The target was a phage-related protein from Clostridiaceae.

Target sequence: MQEYTLKQTIDKLERNPNLKFQFVSEKSYRTDEGPVIALDGDGRIVNQEGEPILSNFSIRSRFRLVDEHVDVMGALKAFENGKVIYCLYESKRYSYNPGVSSSSKLMDDDYNAISAEEILHGKWFIEAVKSV

Starting minibinder sequence: SEDEELDEAEEAIDAEENSNDPATRFRRPMRKLRREYRRLKRKYIRMLKQQIKDGGDSGEAVARLRELEAE

Structure prediction before any mutation:
Amino acid sequence: MQEYTLKQTIDKLERNPNLKFQFVSEKSYRTDEGPVIALDGDGRIVNQEGEPILSNFSIRSRFRLVDEHVDVMGALKAFENGKVIYCLYESKRYSYNPGVSSSSKLMDDDYNAISAEEILHGKWFIEAVKSV
Amino acid sequence: SEDEELDEAEEAIDAEENSNDPATRFRRPMRKLRREYRRLKRKYIRMLKQQIKDGGDSGEAVARLRELEAE
């Protein structure tokens, strides 16, 4: 998994302002616990509370790119609104398409029901709708 | 220093850019972010150099200083 310095993070944000990054504590790898950072509308890098993060702490830090995930409730809401969603859990992708489901139940592409592990531990995404 | 000269040049550009121009509105925030990083980096490098002088023997501080100077 790629780790970036603060400068590299800034360089990537300049080219792709919509990216989000997550602190990686010390070299110890506990990615799901690090604060998420992103650009705000004023070009400052801020945490989830809107506080700027440039500091002696962040210049010492490493960062990992965060995919644009949503919480599970946000994903389920998008599914209700007709959007495809998917979950990444233990390196597997589970896709849920409301257009191909024959019932109101959440069934993935292999016709397996959504599991509690996916709900509790999965990372959820809303897929952009494509005509294909 | 070269970074301070860049900061001054960019500040002159920012001062001359009319912030009412929609085509340049987002470039100024990004230049400010880069300047903030450079100022932070300079302060941190000075701090590391002082720690090395005072402690004389921080291998971690020396390694970090070399990383920052290589950027």
């Amino acid at each position: 998994m790629q780790e970036y310095t603060l400068k590299q993070t800034i360089d990537k944000l300049e080219r792709n302002p919509n990216l989000k990054f997550q602190f990686v504590s010390e070299k110890s790898y506990r990615t799901d616990e690090g604060p998420v950072i992103a650009l705000d509308g004023d070009g400052r890098i801020v945490n989830q509370e809107g506080e700027p993060i440039l500091s002696n702490f962040s210049i010492r830090s490493r960062f990992r790119l965060v995919d644009e995930h949503v919480d599970v409730m946000g994903a389920l809401k998008a599914f209700e609104n007709g959007k495809v969603i998917y979950c990444l859990y233990e390196s597997k992708r589970y896709s849920y398409n409301p257009g191909v489901s024959s019932s109101s139940k959440l069934m993935d592409d292999d016709y397996n029901a959504i599991s509690a592990e996916e709900i509790l531990h999965g990372k959820w995404f809303i897929e952009a709708v494509k005509s294909v | 220093s070269e970074d301070e000269e860049l900061d001054e040049a960019e500040e002159a550009i920012d001062a001359e850019e009319n912030s009412n121009d929609p085509a340049t509105r987002f470039r100024r925030p990004m230049r400010k972010l880069r300047r903030e990083y450079r100022r932070l980096k300079r302060k941190y490098i000075r701090m590391l150099k002082q720690q090395i002088k005072d402690g004389g023997d921080s291998g971690e501080a020396v390694a970090r200083l070399r990383e920052l100077e290589a950027e």

All structures were computed, and each effect reported here reflects a model's assessment of the predicted interface, not a measurement.

## Design 1

The M30R/K41M variant's predicted affinity for the target decreased sharply. In the binder's second helix, M30 had rested against target E14, and K41 against target I59. The variant could not be placed reliably, so neither replacement could be singled out.

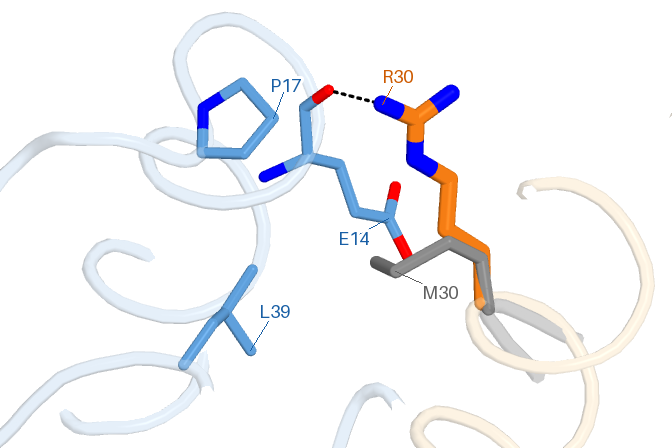
M30R beside target E14, P17 and L39, with the old side chain gray, the new one orange and target residues blue. Only one of the repeated predictions is pictured each time, with dashes for its possible hydrogen bonds; the text follows the consensus of the predictions, so the two can differ.

## Design 2

Modelled binding after M30G/Y37E/R64M fell far below that of the parent sequence, and no dependable pose emerged. Binder Y37 had lain against target L6, K7, I10 and I59, a largely nonpolar patch probably ill suited to glutamate. Glycine also removed the side chain that met target E14, while R64 had only grazed target R60.

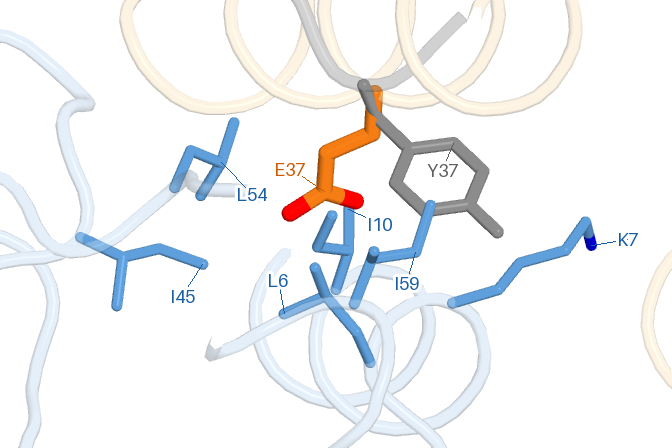
Y37E, overlaid on the earlier pose, near target L6, K7, I10 and I59.

## Design 3

If tested, Y44E/M47K would be expected to come out about level with the parent sequence. Binder E44 gave up the tyrosine's contact with target N56, kept I59 and R60, and formed a salt bridge with R60. Binder K47, however, brought a positive charge near that same arginine, possibly offsetting the attraction.

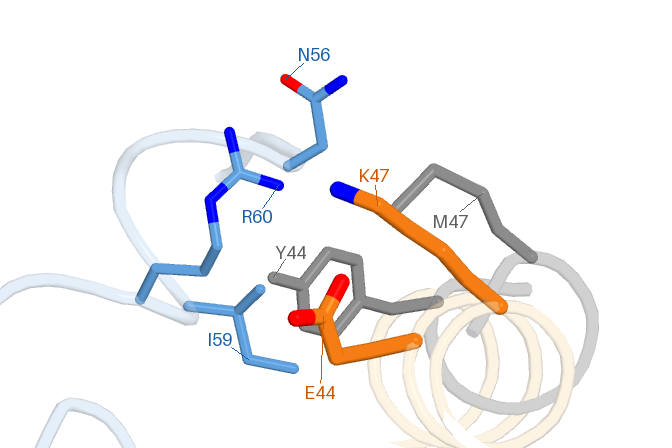
Y44E/M47K beside target N56, I59 and R60.

## Design 4

Under Y37W/Y44L/M47H, computed affinity went down. Binder W37 preserved the tyrosine's contacts, and H47 only brushed target R60. Binder L44 retained R60 but lost target N56 and I59, a plausible cost of its shorter reach, although that effect was not isolated.

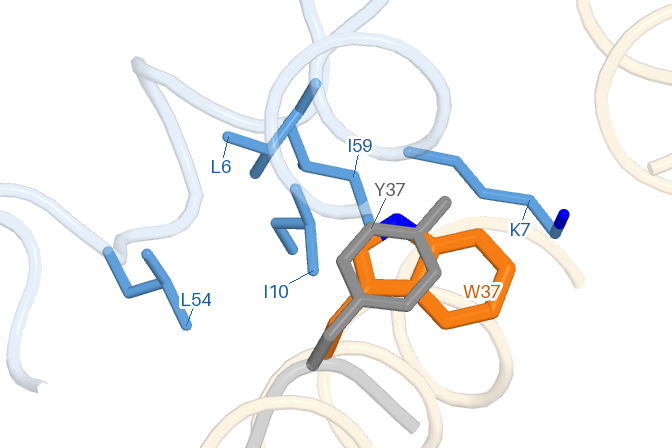
Y37W among target L6, K7, I10, L54 and I59.

## Design 5

The M30N/M47L variant's predicted affinity decreased greatly. The binder adopted a different pose, in which N30 had no stable partner and L47, at a formerly marginal position, met target A116, I119 and L120. A short polar residue at position 30 may have weakened the original site, or the new leucine may have favored another surface.

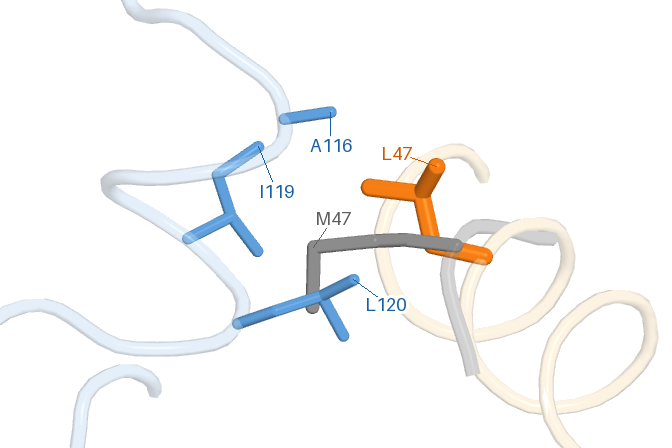
M47L near target A116, I119 and L120, with the old binder overlaid on the new pose.

## Design 6

According to the model, binding after E36L/Y37M/Y44S dropped steeply. No credible arrangement of the complex was found. Binder E36 had only skimmed target L54, whereas both tyrosines had touched target I59 and other residues, making the loss of their rings the likelier cause.

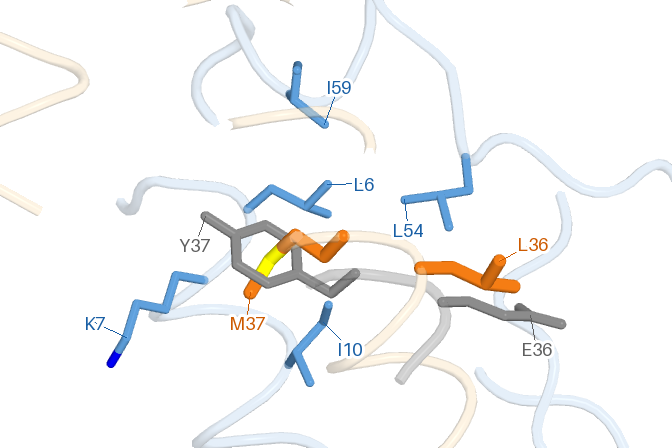
Y37M/E36L near target L6, K7, I10, L54 and I59.

## Design 7

In a test, L33A/L40Y/R64N would be expected to roughly match the parent sequence. Binder A33 lost target I10 and scarcely reached I45 and L54, while N64 lost a faint contact with target R60. Binder Y40 kept target L54 and S55 but exchanged I59 for N56. New contacts from binder F26 to target L39, D42 and G43 may have compensated for the smaller residue at position 33.

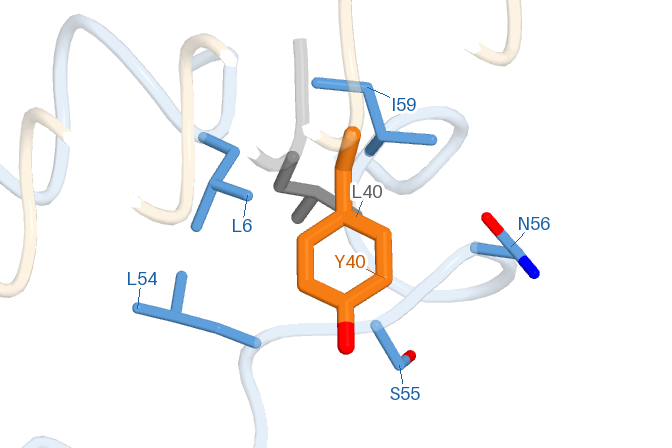
L40Y beside target L54, S55, N56 and I59.

## Design 8

With L40F/K41V, modelled affinity went down markedly. Binder F40 kept the leucine's partners and added target N56, but V41 no longer reached target I59. Elsewhere, binder L33 lost target L54 as M30 gained target L13 and L39. Valine's low helix propensity may have contributed, since the contacts alone did not explain so large a decline.

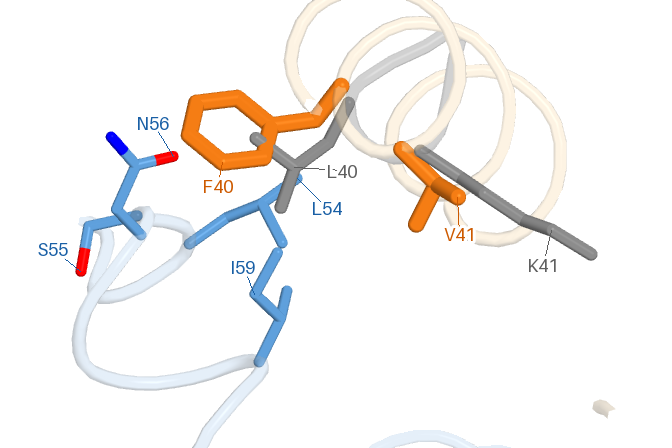
L40F/K41V near target L54, S55, N56 and I59, with the old binder overlaid on the new pose.

## Design 9

The L33F/R34F/Y37S variant's predicted affinity decreased severely, and its position on the target was uncertain. The replacements enlarged the binder residue facing target I10, I45 and L54, removed the charge that paired with target E14, and eliminated the ring at position 37. Any of these could have disrupted the fit.

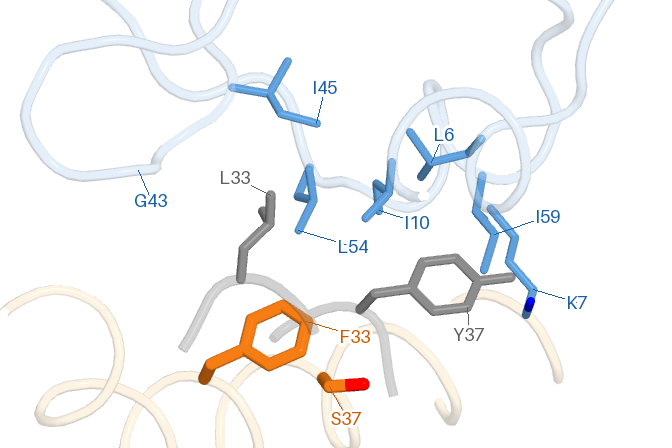
L33F/Y37S, overlaid on the earlier pose, near target L6, I10, I45, L54 and I59.

## Design 10

Computed binding after K41S/L68F moved downward. In the binder's third helix, F68 leaned on target I59 as the leucine had, whereas S41 made only glancing contact with it. Lysine's long hydrocarbon stem may have covered I59 better, though the bulkier F68 could also have been responsible.

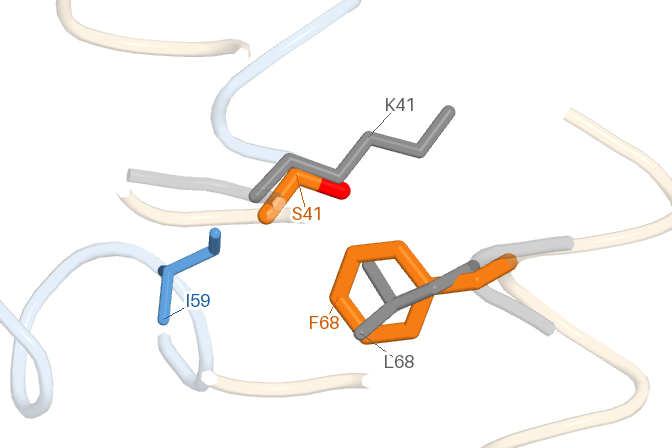
L68F/K41S around target I59.

## Design 11

If tested, Q51L/A61D should come out about even with the parent sequence, according to the prediction. These positions, in the binder's second and third helices, made no lasting target contact before or after replacement, consistent with their tolerance of altered polarity and charge.

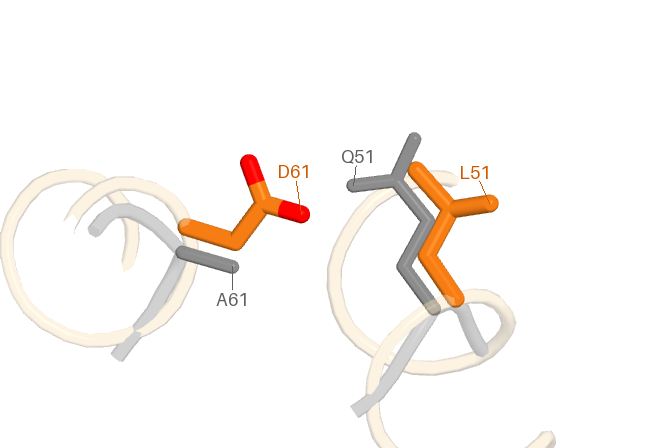
Q51L/A61D, with no target residue near enough to be drawn.

## Design 12

Under P29G/R64Q, predicted affinity went up, and this variant became the parent sequence. Binder position 29 still only grazed target D42 and G43, and position 64 target R60, so these contacts did not explain the gain. Removing a proline may have relaxed the second helix, and removing an arginine may have eased repulsion from target R60.

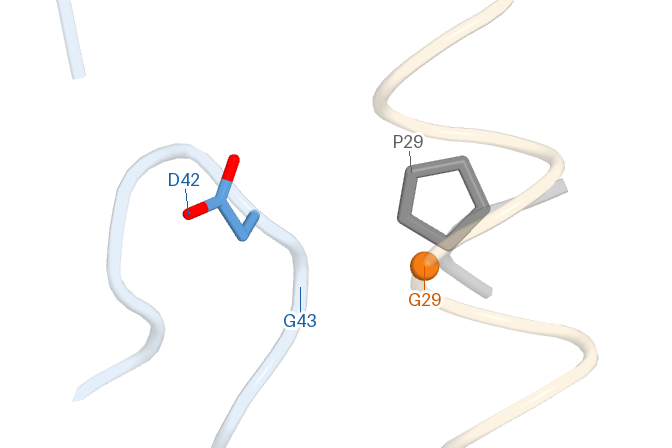
P29G beside target D42 and G43.

## Design 13

The D57A/A61D variant's computed affinity was essentially maintained. Neither binder position, one in a loop and the other in the third helix, engaged the target in either form. A salt bridge appeared between binder R25 and target D42 without an evident net benefit.

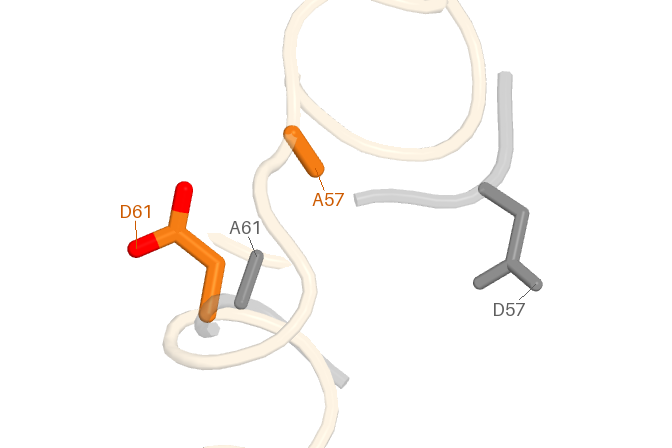
D57A/A61D, with the old binder overlaid on the new pose and no target residue nearby.

## Design 14

Modelled binding after A9R/Y44E/E67A moved upward, and all three replacements were carried into the new parent sequence. Binder E44 lost target N56, kept I59 and formed a salt bridge with R60. Binder A67 gave up a salt bridge with target R62, and position 9, in the first helix, remained outside the interface. Elsewhere, binder R25 paired with target D42, F26 shifted from target P17 toward G43, and L40 lost target L54 and S55. Pairing with R60, this time without the lysine of design 3 nearby, was a plausible but unisolated source of the gain.

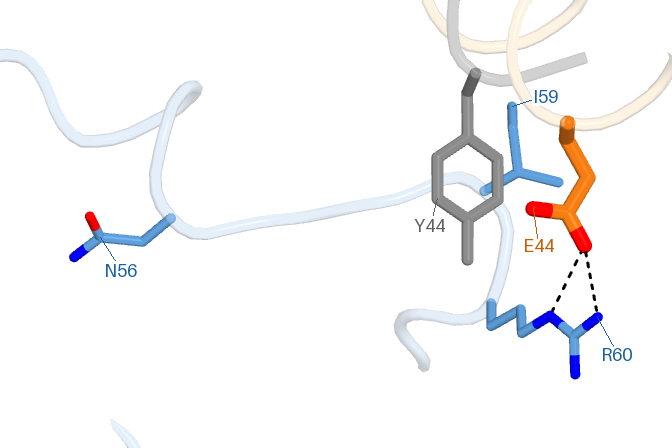
Y44E beside target N56, I59 and R60.

## Design 15

Testing N18Q/K41R/A61D would be expected to place it level with the parent sequence. Binder R41, long and positive like lysine, preserved a faint contact with target I59. Loop position 18 and helical position 61 of the binder stayed clear of the target.

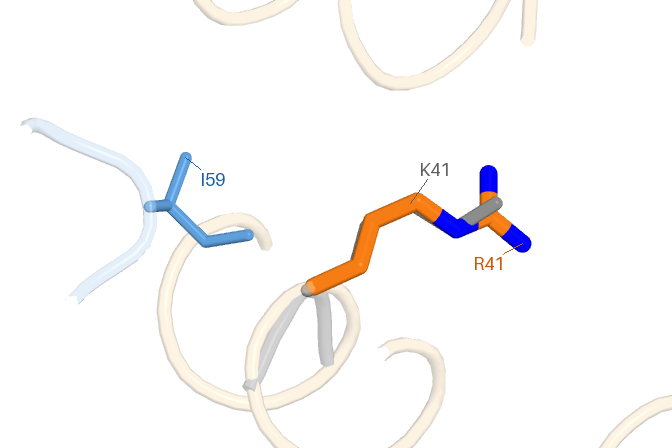
K41R beside target I59.

## Design 16

Under F26N/L48R/E71D, predicted affinity went down substantially. Binder F26 had covered target L39, G41 and G43, whereas the small, polar N26 only brushed target P17. Binder R48 also placed a like charge near target R60. Both changes were plausibly costly, even though terminal D71 kept target K7 and added a hydrogen bond to T5.

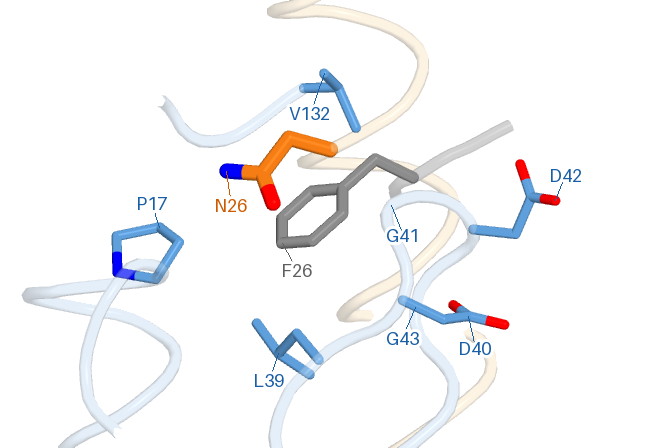
F26N near target P17, L39, G41 and G43.

## Design 17

The F26L/M30F/L48I variant's modelled affinity decreased. Binder F30 added target I10 and L13 to the methionine's partners, E14 and L39, while I48 remained peripheral. Binder L26 met target P17 in place of L39, G41 and G43, and binder L40 traded target I59 for L54 and S55. The added bulk at position 30 apparently did not make up for these shifts, and may have promoted them.

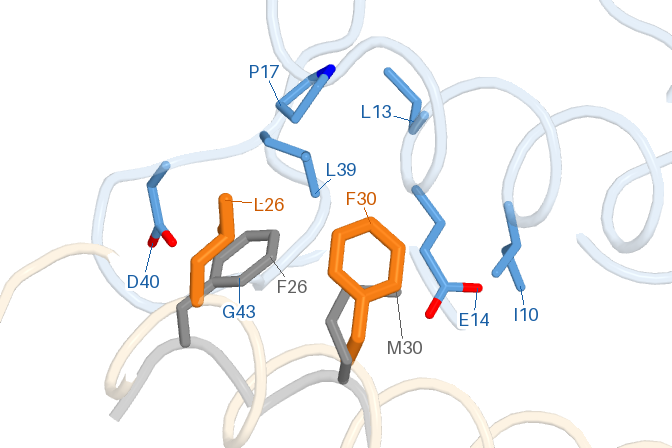
M30F/F26L near target I10, L13, E14, P17 and L39.

## Design 18

By the model's estimate, binding after L40Q/E44D/L48A declined. Polar binder Q40 left target I59 and only skirted F57 and S58, while A48 lost a marginal contact with target R60. Binder D44 still touched target I59 and hydrogen-bonded to its backbone but lacked the salt bridge to R60, suggesting that aspartate was too short to sustain it.

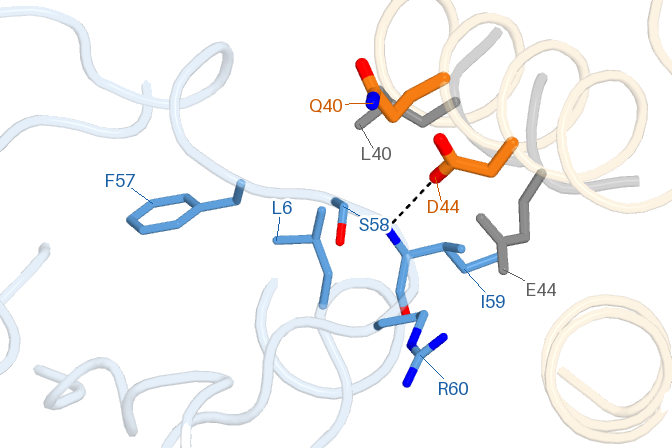
E44D/L40Q near target F57, S58, I59 and R60.

## Design 19

If tested, L48R/E71R would be expected to fall far behind the parent sequence. Binder E71 had lain against target K7, but R71 only grazed T5, K7 and Q8, perhaps because it was repelled by the lysine. Binder L40 also lost target I59. Binder R48 had no persistent target contact here, so the repulsion suggested in design 16 could not be assumed to explain both results.

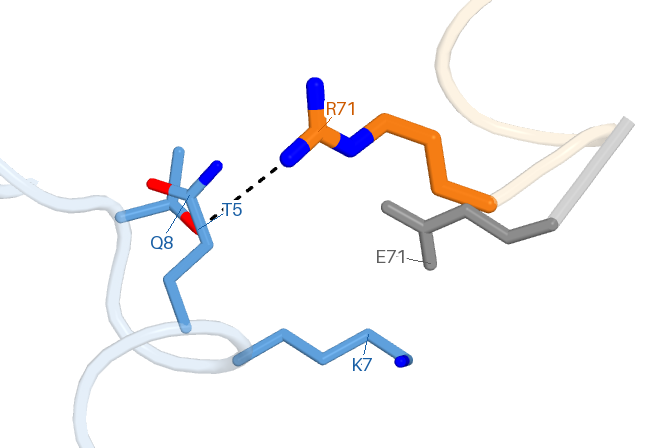
E71R beside target T5, K7 and Q8.

## Final design and target preferences

The best design overall was design 14, carrying A9R/P29G/Y44E/R64Q/E67A. It had a confidently modelled interface and was predicted to bind far better than the starting minibinder.

Final sequence: SEDEELDEREEAIDAEENSNDPATRFRRGMRKLRREYRRLKRKEIRMLKQQIKDGGDSGEAVAQLRALEAE

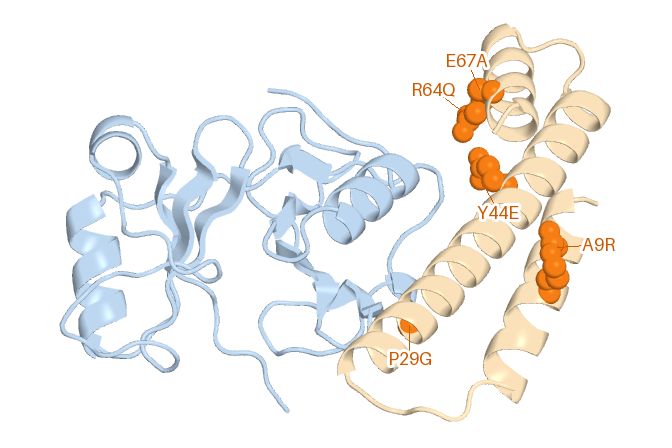
The final complex, with the target pale blue, the binder pale orange and side chains that differ from the start as orange spheres.

The predictions favored a binder whose second helix presented a nonpolar face bordered by complementary charges, although combined replacements left individual preferences as inferences. The face called for an aromatic residue at binder position 37, against target L6, K7, I10 and I59, along with F26 against target L39, G41 and G43, and M30 against target E14 and L39. Binder L33 covered target I10, I45 and L54, while L40 and L68 met target I59. Alanine at 33 was tolerated in a design with tyrosine at 40.

At the borders, the favored arrangement paired binder R25 with target D42, R34 with target D11 and E14, and E44 with target R60. It also kept a long basic residue at binder position 41 and placed E71 against target K7. The predictions argued against losing the rings at binder positions 26 or 37, putting glycine or polar residues at 30, shortening the acid at 44, and introducing arginine at 48 or 71.